# A two-helix minibinder against PTS sugar transporter subunit IIA

The surface that the binder covers on PTS sugar transporter subunit IIA, from Verrucomicrobiaceae, is built from helices, short stretches of strand and adjoining loops. It mixes aliphatic and aromatic side chains with polar and charged ones, and the 65-residue binder lays two helices across it. All structures and binding effects described here are computed predictions and should not be taken for experimental results.

Target sequence: MQLASILTEQHIVPDMKSEDHWSAIAELVNYLDSQNLLAQESAPDVLAALEERERMTSTGIGSGVAIPHAFSEKIDHIIPVFGRSKTGIDFEAVDNCPVKFVILFIVPKAEYHMHLQTLAAIAKMFNNCTIRKDLIEAPDSAAILEILSRKASR

Starting binder: NESEEFLEEMKKFLEEMFEMLAEDLFEEAKKRGKPPSEKEIKRFIIIMKSMVKIIKVDAIILMKQ

Predicted starting complex, target first:
Amino acid sequence: MQLASILTEQHIVPDMKSEDHWSAIAELVNYLDSQNLLAQESAPDVLAALEERERMTSTGIGSGVAIPHAFSEKIDHIIPVFGRSKTGIDFEAVDNCPVKFVILFIVPKAEYHMHLQTLAAIAKMFNNCTIRKDLIEAPDSAAILEILSRKASR
Amino acid sequence: NESEEFLEEMKKFLEEMFEMLAEDLFEEAKKRGKPPSEKEIKRFIIIMKSMVKIIKVDAIILMKQ
Repeated sequence: MQLASILTEQHIVPDMKSEDHWSAIAELVNYLDSQNLLAQESAPDVLAALEERERMTSTGIGSGVAIPHAFSEKIDHIIPVFGRSKTGIDFEAVDNCPVKFVILFIVPKAEYHMHLQTLAAIAKMFNNCTIRKDLIEAPDSAAILEILSRKASR
Repeated sequence: NESEEFLEEMKKFLEEMFEMLAEDLFEEAKKRGKPPSEKEIKRFIIIMKSMVKIIKVDAIILMKQ
């Protein structure tokens, strides 16, 4: 599975404004709501679920990446959003470094295999330092999506 | 038994992720003609520790009810 297979330009926030993980989660949920990518009036419930999960452990996984997520019984497909912060976000990440890439997703509870595939795709993509560098330097959402769509050489 | 199968699947996933990331680490080292740097090894360890912690919490959530 490629991470780009679940993203469109509409699912990308190229210039996040938040400075901590709580405001970052809210910023991305509000964005999804503004794009009509959430069920009508579901944004407060989605936000609460994401906050509850993040409260259990920080989803800052190191190398400038965070993966805030929650499970839902009310959806039948993953709902993603990718955010970039050039200035960095305090996510209380394991390595104590600012987060520059936030991949937020709501996962159907019945689809945990999809969840695992998503985690593996994120880990592989963001372990590549060239990809991280190119993402920081990308001028807009179209460029970001192009970078995320690159196939690893085989 | 179903809980045991679920936890074994999570363990297998983590092992496969470890192998994937380790392969990438060695491929990058081979391209440079040098062993993995201290920074690269630290990054690899941090992401694996983080994924174990995240999967552990997620598994608890998914096994409830």

Each mutant is made from, and compared with, the best design so far, called the parent. Replacements always refer to the binder.

## Helix 2 and the target loops

Through R43N/I47L the binder is modified at two positions on helix 2, and its predicted affinity holds steady. Binder R43 lies against target S63, close to the like charge of target R132; asparagine removes that charge but only grazes S63. Leucine at 47 stays on target I61 and trades target A123 for N127. Gains and losses may cancel, and the parent is kept.

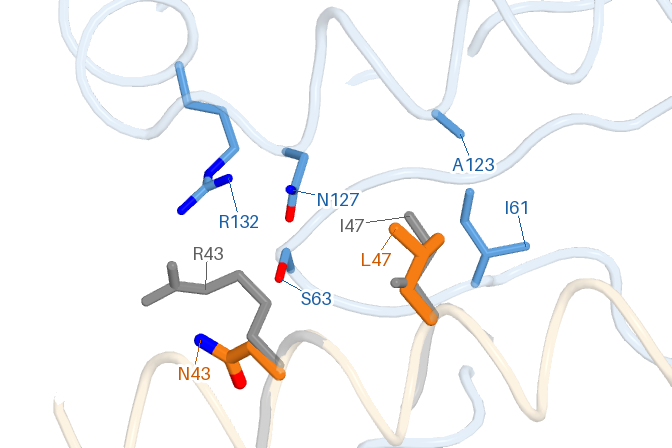
R43N and I47L near target I61, S63, A123, N127 and R132, with old side chains in gray, new ones in orange and target residues in blue. The close-ups each come from a single predicted structure, whose polar contacts are dashed; only those that persist from model to model count as bonds in the text.

F13I/V57H is likely, relative to the parent, detrimental to binding. On helix 1, F13 spans target L116 and A120, whereas the smaller isoleucine reaches only L116. On helix 2, histidine keeps the contacts of V57 with target M56 and T57 but loses R53. Reduced nonpolar coverage at either site could be responsible.

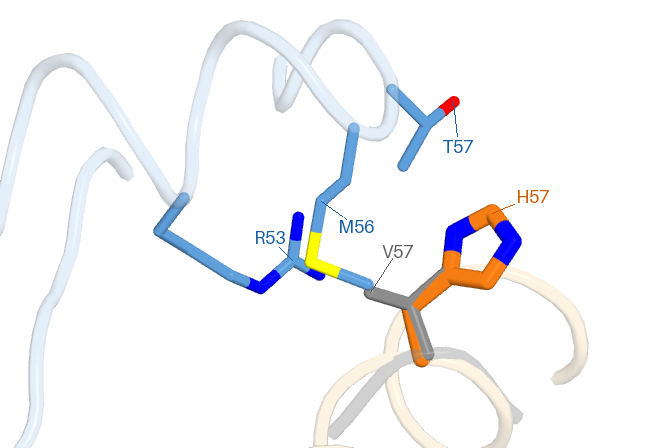
V57H beside target R53, M56 and T57.

F6R/I54H/V57F is predicted to render the binder far less potent at binding the target. In the parent, F6 rests on target Y112, I54 meets target I67 and hydrogen-bonds through the backbone to target R53, and V57 lies against target R53, M56 and T57. The mutant cannot be placed reliably, so its contacts are unknown. Added charge, polarity and bulk at three nonpolar positions are all plausible causes.

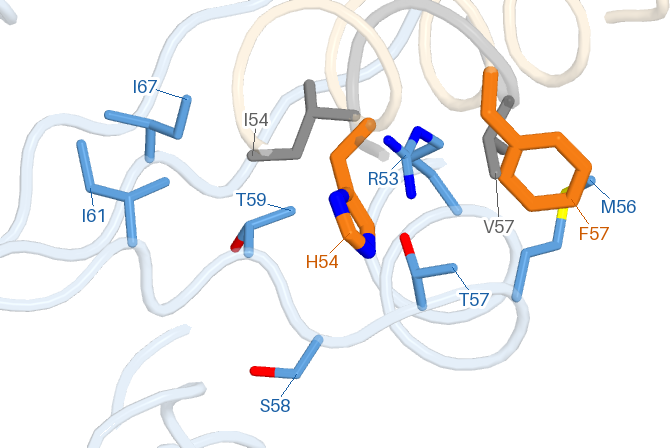
I54H and V57F, laid onto the parent's pose, with target R53, M56, T57, I61 and I67.

Our model suggests that F6G/R43H/I46V hinders recognition of the target. Glycine leaves position 6 with no side chain to cover target Y112, and histidine at 43 only brushes target S63 and R132. Binder I46 sits against the target loop at V94 and D95, where the shorter valine makes only glancing contact. The loss of packing may be cumulative.

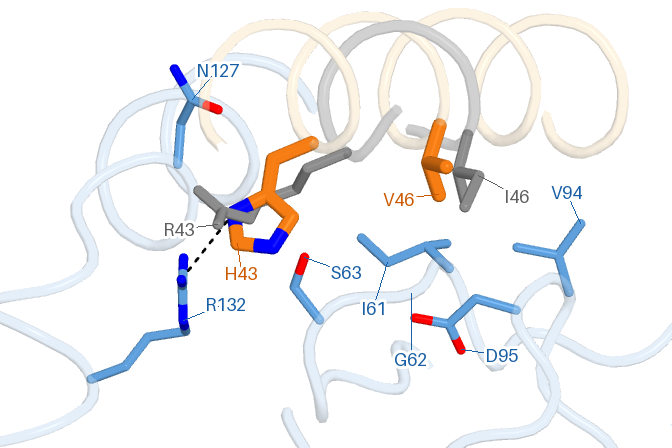
I46V and R43H near target I61, S63, V94, D95 and R132.

Introduced into the binder, F6L/S50A gives a predicted affinity that is conserved, and the parent stays. Leucine still covers target Y112. Alanine gives up the hydrogen bond from S50 to the backbone of target I61, but lies against both that residue and target V94. Neither the ring at 6 nor the hydroxyl at 50 appears essential.

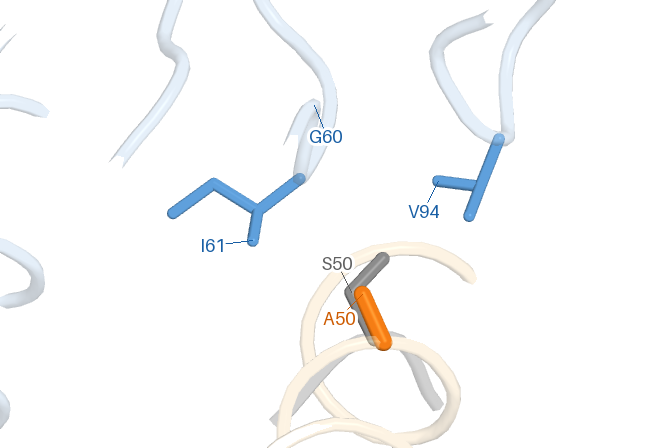
S50A with target G60, I61 and V94.

With E9H/S50Y, the computed affinity falls sharply. Binder E9 hydrogen-bonds to target Y112 and H113, which histidine scarcely reaches. Tyrosine at 50 contacts target I61 and V94 and bonds to the backbone of target S58, while binder I46 loses target D95. Since alanine is tolerated at 50, the large ring may crowd these loops, although the change at 9 could also contribute.

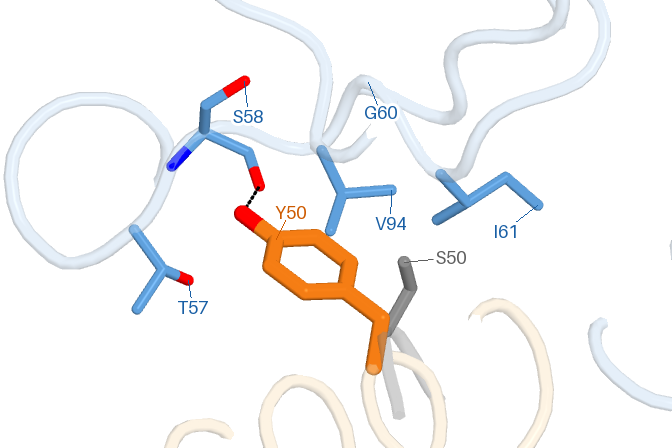
S50Y among target T57, S58, G60, I61 and V94.

I46N/I47S is likely to be strongly detrimental relative to the parent. The two isoleucines cover target V94 and D95, and target I61 and A123, respectively. Their polar replacements retain only faint contact with V94 and I61. Stripping both neighbors together probably leaves this nonpolar patch poorly buried.

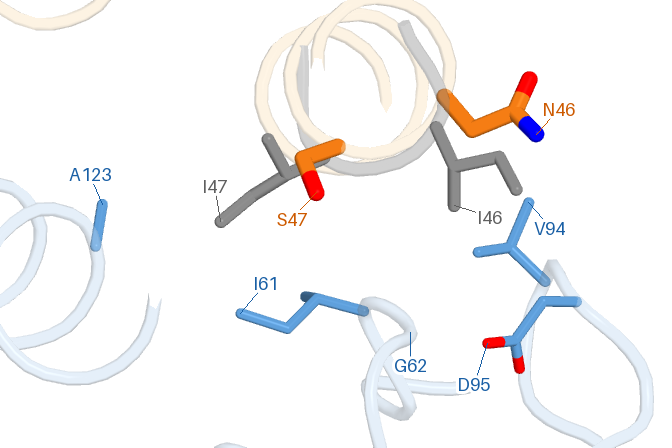
I46N and I47S facing target I61, V94, D95 and A123.

## Helix 1 and the target surface from K109 to R132

F6Y/M17Q/R43Q renders the binder much less potent in the prediction. Tyrosine stays on target Y112, and Q43 turns a possible repulsion from target R132 into a hydrogen bond. However, M17 lies across target L119, A120 and A123, and glutamine keeps only A120. A polar amide may suit this nonpolar patch badly, but its effect is not isolated.

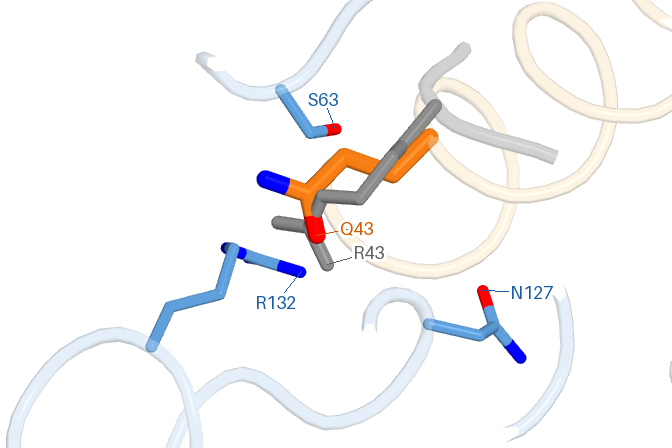
R43Q with target S63, N127 and R132.

The model suggests that F13L/L62F impairs recognition. Like isoleucine before it, leucine at 13 holds target L116 and loses A120. Near the end of helix 2, L62 contacts target F71 and Y112; phenylalanine keeps Y112 but exchanges F71 for target K109. The repeated loss of A120 hints that position 13 needs the reach of its ring, though both mutants carry a second replacement.

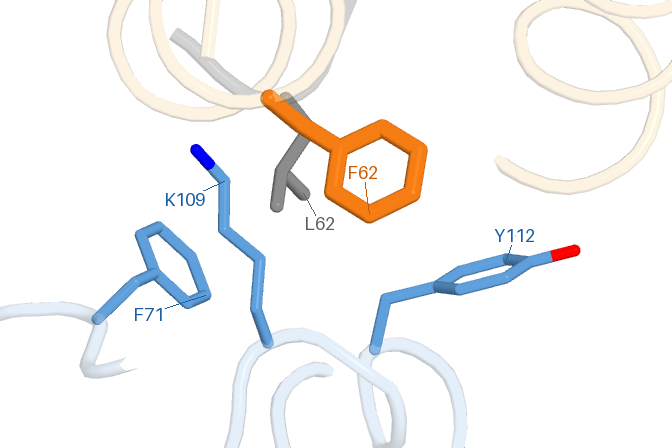
L62F beside target F71, K109 and Y112.

Introduced together, M17L/K64Q give an improved predicted affinity, and this mutant becomes the parent. Leucine keeps only target A120, as glutamine did, but remains nonpolar. Binder K64 has no persistent contact, whereas Q64 forms a backbone hydrogen bond with target K109 as binder Q65 loses its own bond to that residue. Removing a positive charge near K109 may help, but the contacts do not clearly explain the gain.

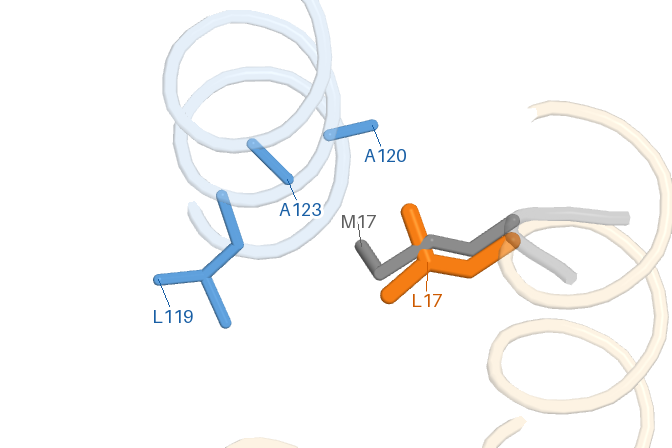
M17L against target L119, A120 and A123.

Through E9M/M10N/I55T the binder is modified on both helices, and its computed affinity rises. Methionine at 9 exchanges hydrogen bonds to target Y112 and H113 for packing against both and against target L116. Asparagine at 10 gives up L116 but hydrogen-bonds to Y112, so the two positions roughly swap roles. Position 55 remains only lightly engaged, while binder F13 gains target L119 and binder M51 gains target I67. The new arrangement may fit this partly polar surface better, and all three replacements pass into the new parent.

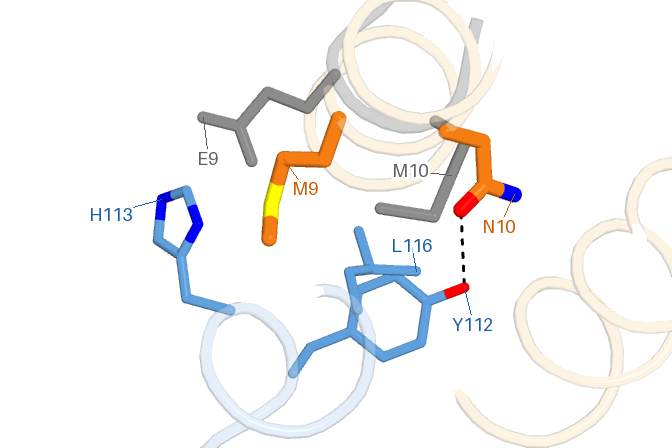
E9M and M10N with target Y112, H113 and L116.

F6L/I46N/I60E is likely neutral for binding relative to this parent, which is retained. Leucine again covers target Y112, and position 60 has no lasting contact before or after. Asparagine at 46 loses target D95 but still rests on V94. Its tolerance here suggests that the earlier I46N/I47S loss owes more to serine at 47, or to the pairing, although the parents differ.

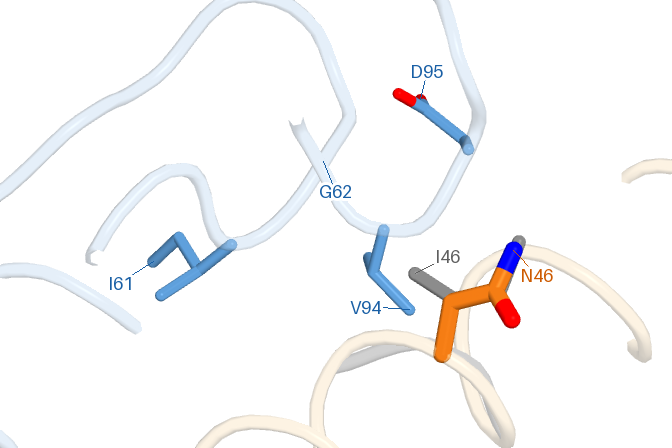
I46N near target I61, G62, V94 and D95.

F6W/D24N/L62H is expected to render the binder less potent. Tryptophan stays on target Y112, and histidine keeps the contacts of L62 with target F71, K109 and Y112, though it is more polar. The clearest change is on helix 1, where D24 forms salt bridges with target K124 and R154. Uncharged asparagine loses both and only skims target N127, which plausibly contributes to the decline.

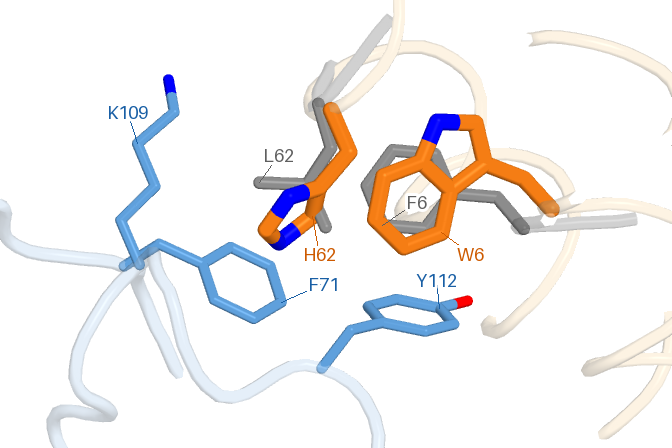
L62H and F6W around target F71, K109 and Y112.

Our model suggests that L17F/L62I weakens recognition. Phenylalanine lies against target A120 and A123, which L17 only grazes in the parent, and isoleucine keeps all three partners of L62. Yet along helix 1, binder M9, F13 and L21 lose target L116, L119 and N127, respectively. The bulky ring may prop the helix away, though an effect of the branching at 62 cannot be excluded.

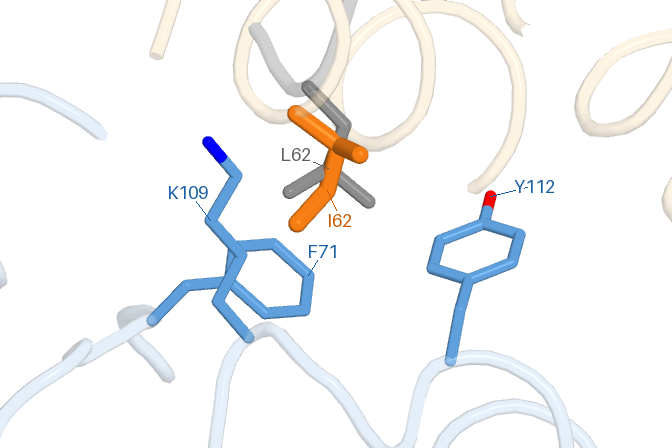
L62I with target F71, K109 and Y112.

## The N127 edge and the middle of helix 2

Introduced into the parent, L21Q/E23R/M51A gives a predicted affinity that is severely compromised. Position 21 trades packing against target N127 for a hydrogen bond to target S63. Reversing the charge at 23 breaks a salt bridge with target R154, leaving a hydrogen bond to the N127 backbone instead. Alanine at 51 no longer reaches target I67 and L119. The new polar bonds apparently fail to repay the lost packing and charge pairing.

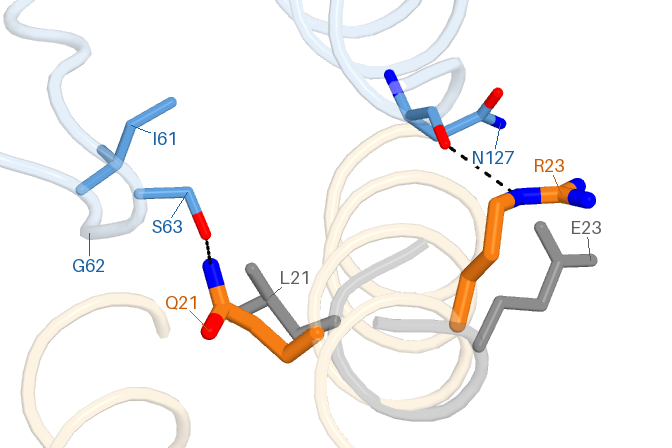
L21Q and E23R near target I61, G62, S63 and N127, with the parent laid onto the mutant's pose.

With R43N/M51A/V57A, the modelled affinity falls. N43 hydrogen-bonds to target S63 and N127, but A51 again loses target I67 and L119, and A57 keeps target M56 while losing R53 and T57. Because R43N appeared earlier in a neutral mutant, the two truncations are the likelier cause.

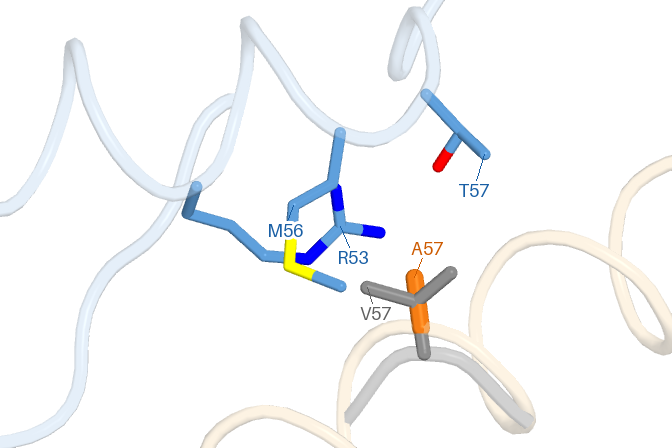
V57A beside target R53, M56 and T57.

## The resulting interface

The best design overall carries M17L/K64Q and E9M/M10N/I55T. It is predicted to bind better than the starting binder, and its interface is modelled with confidence.

Final binder: NESEEFLEMNKKFLEELFEMLAEDLFEEAKKRGKPPSEKEIKRFIIIMKSMVKITKVDAIILMQQ

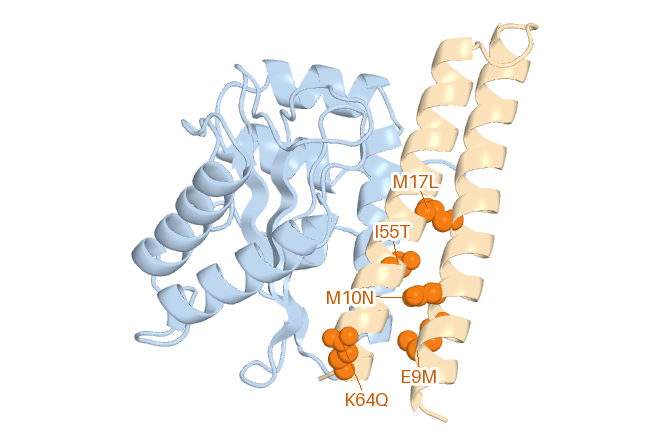
The final complex, with the target in pale blue, the binder in pale orange and side chains that differ from the start as orange spheres.

Although no replacement was tested alone, the predictions favor nonpolar coverage of the target's helical face. On binder helix 1, this means phenylalanine or leucine at 6 against target Y112, methionine at 9 beside a hydrogen-bonding asparagine at 10, and phenylalanine at 13 across target L116, L119 and A120. A moderate aliphatic residue suits 17, and leucine suits 21. Acidic residues at 23 and 24 complement target R154 and K124.

On binder helix 2, the favored pattern is isoleucine or leucine at 47, a small residue at 50, and methionine at 51 over target I67 and L119, followed by I54, V57 and L62. Binder D58, never varied, forms a salt bridge with target R53 and hydrogen-bonds to target H69 and H115. Asparagine can be tolerated at 43 or 46, and glutamate at 60.

The predictions disfavor mutants that place rings at 17, 50 or 57, shorten 13, 51 or 57, make both 46 and 47 polar, or remove the negative charge at 23 or 24. New hydrogen bonds are not expected to make up reliably for lost nonpolar packing.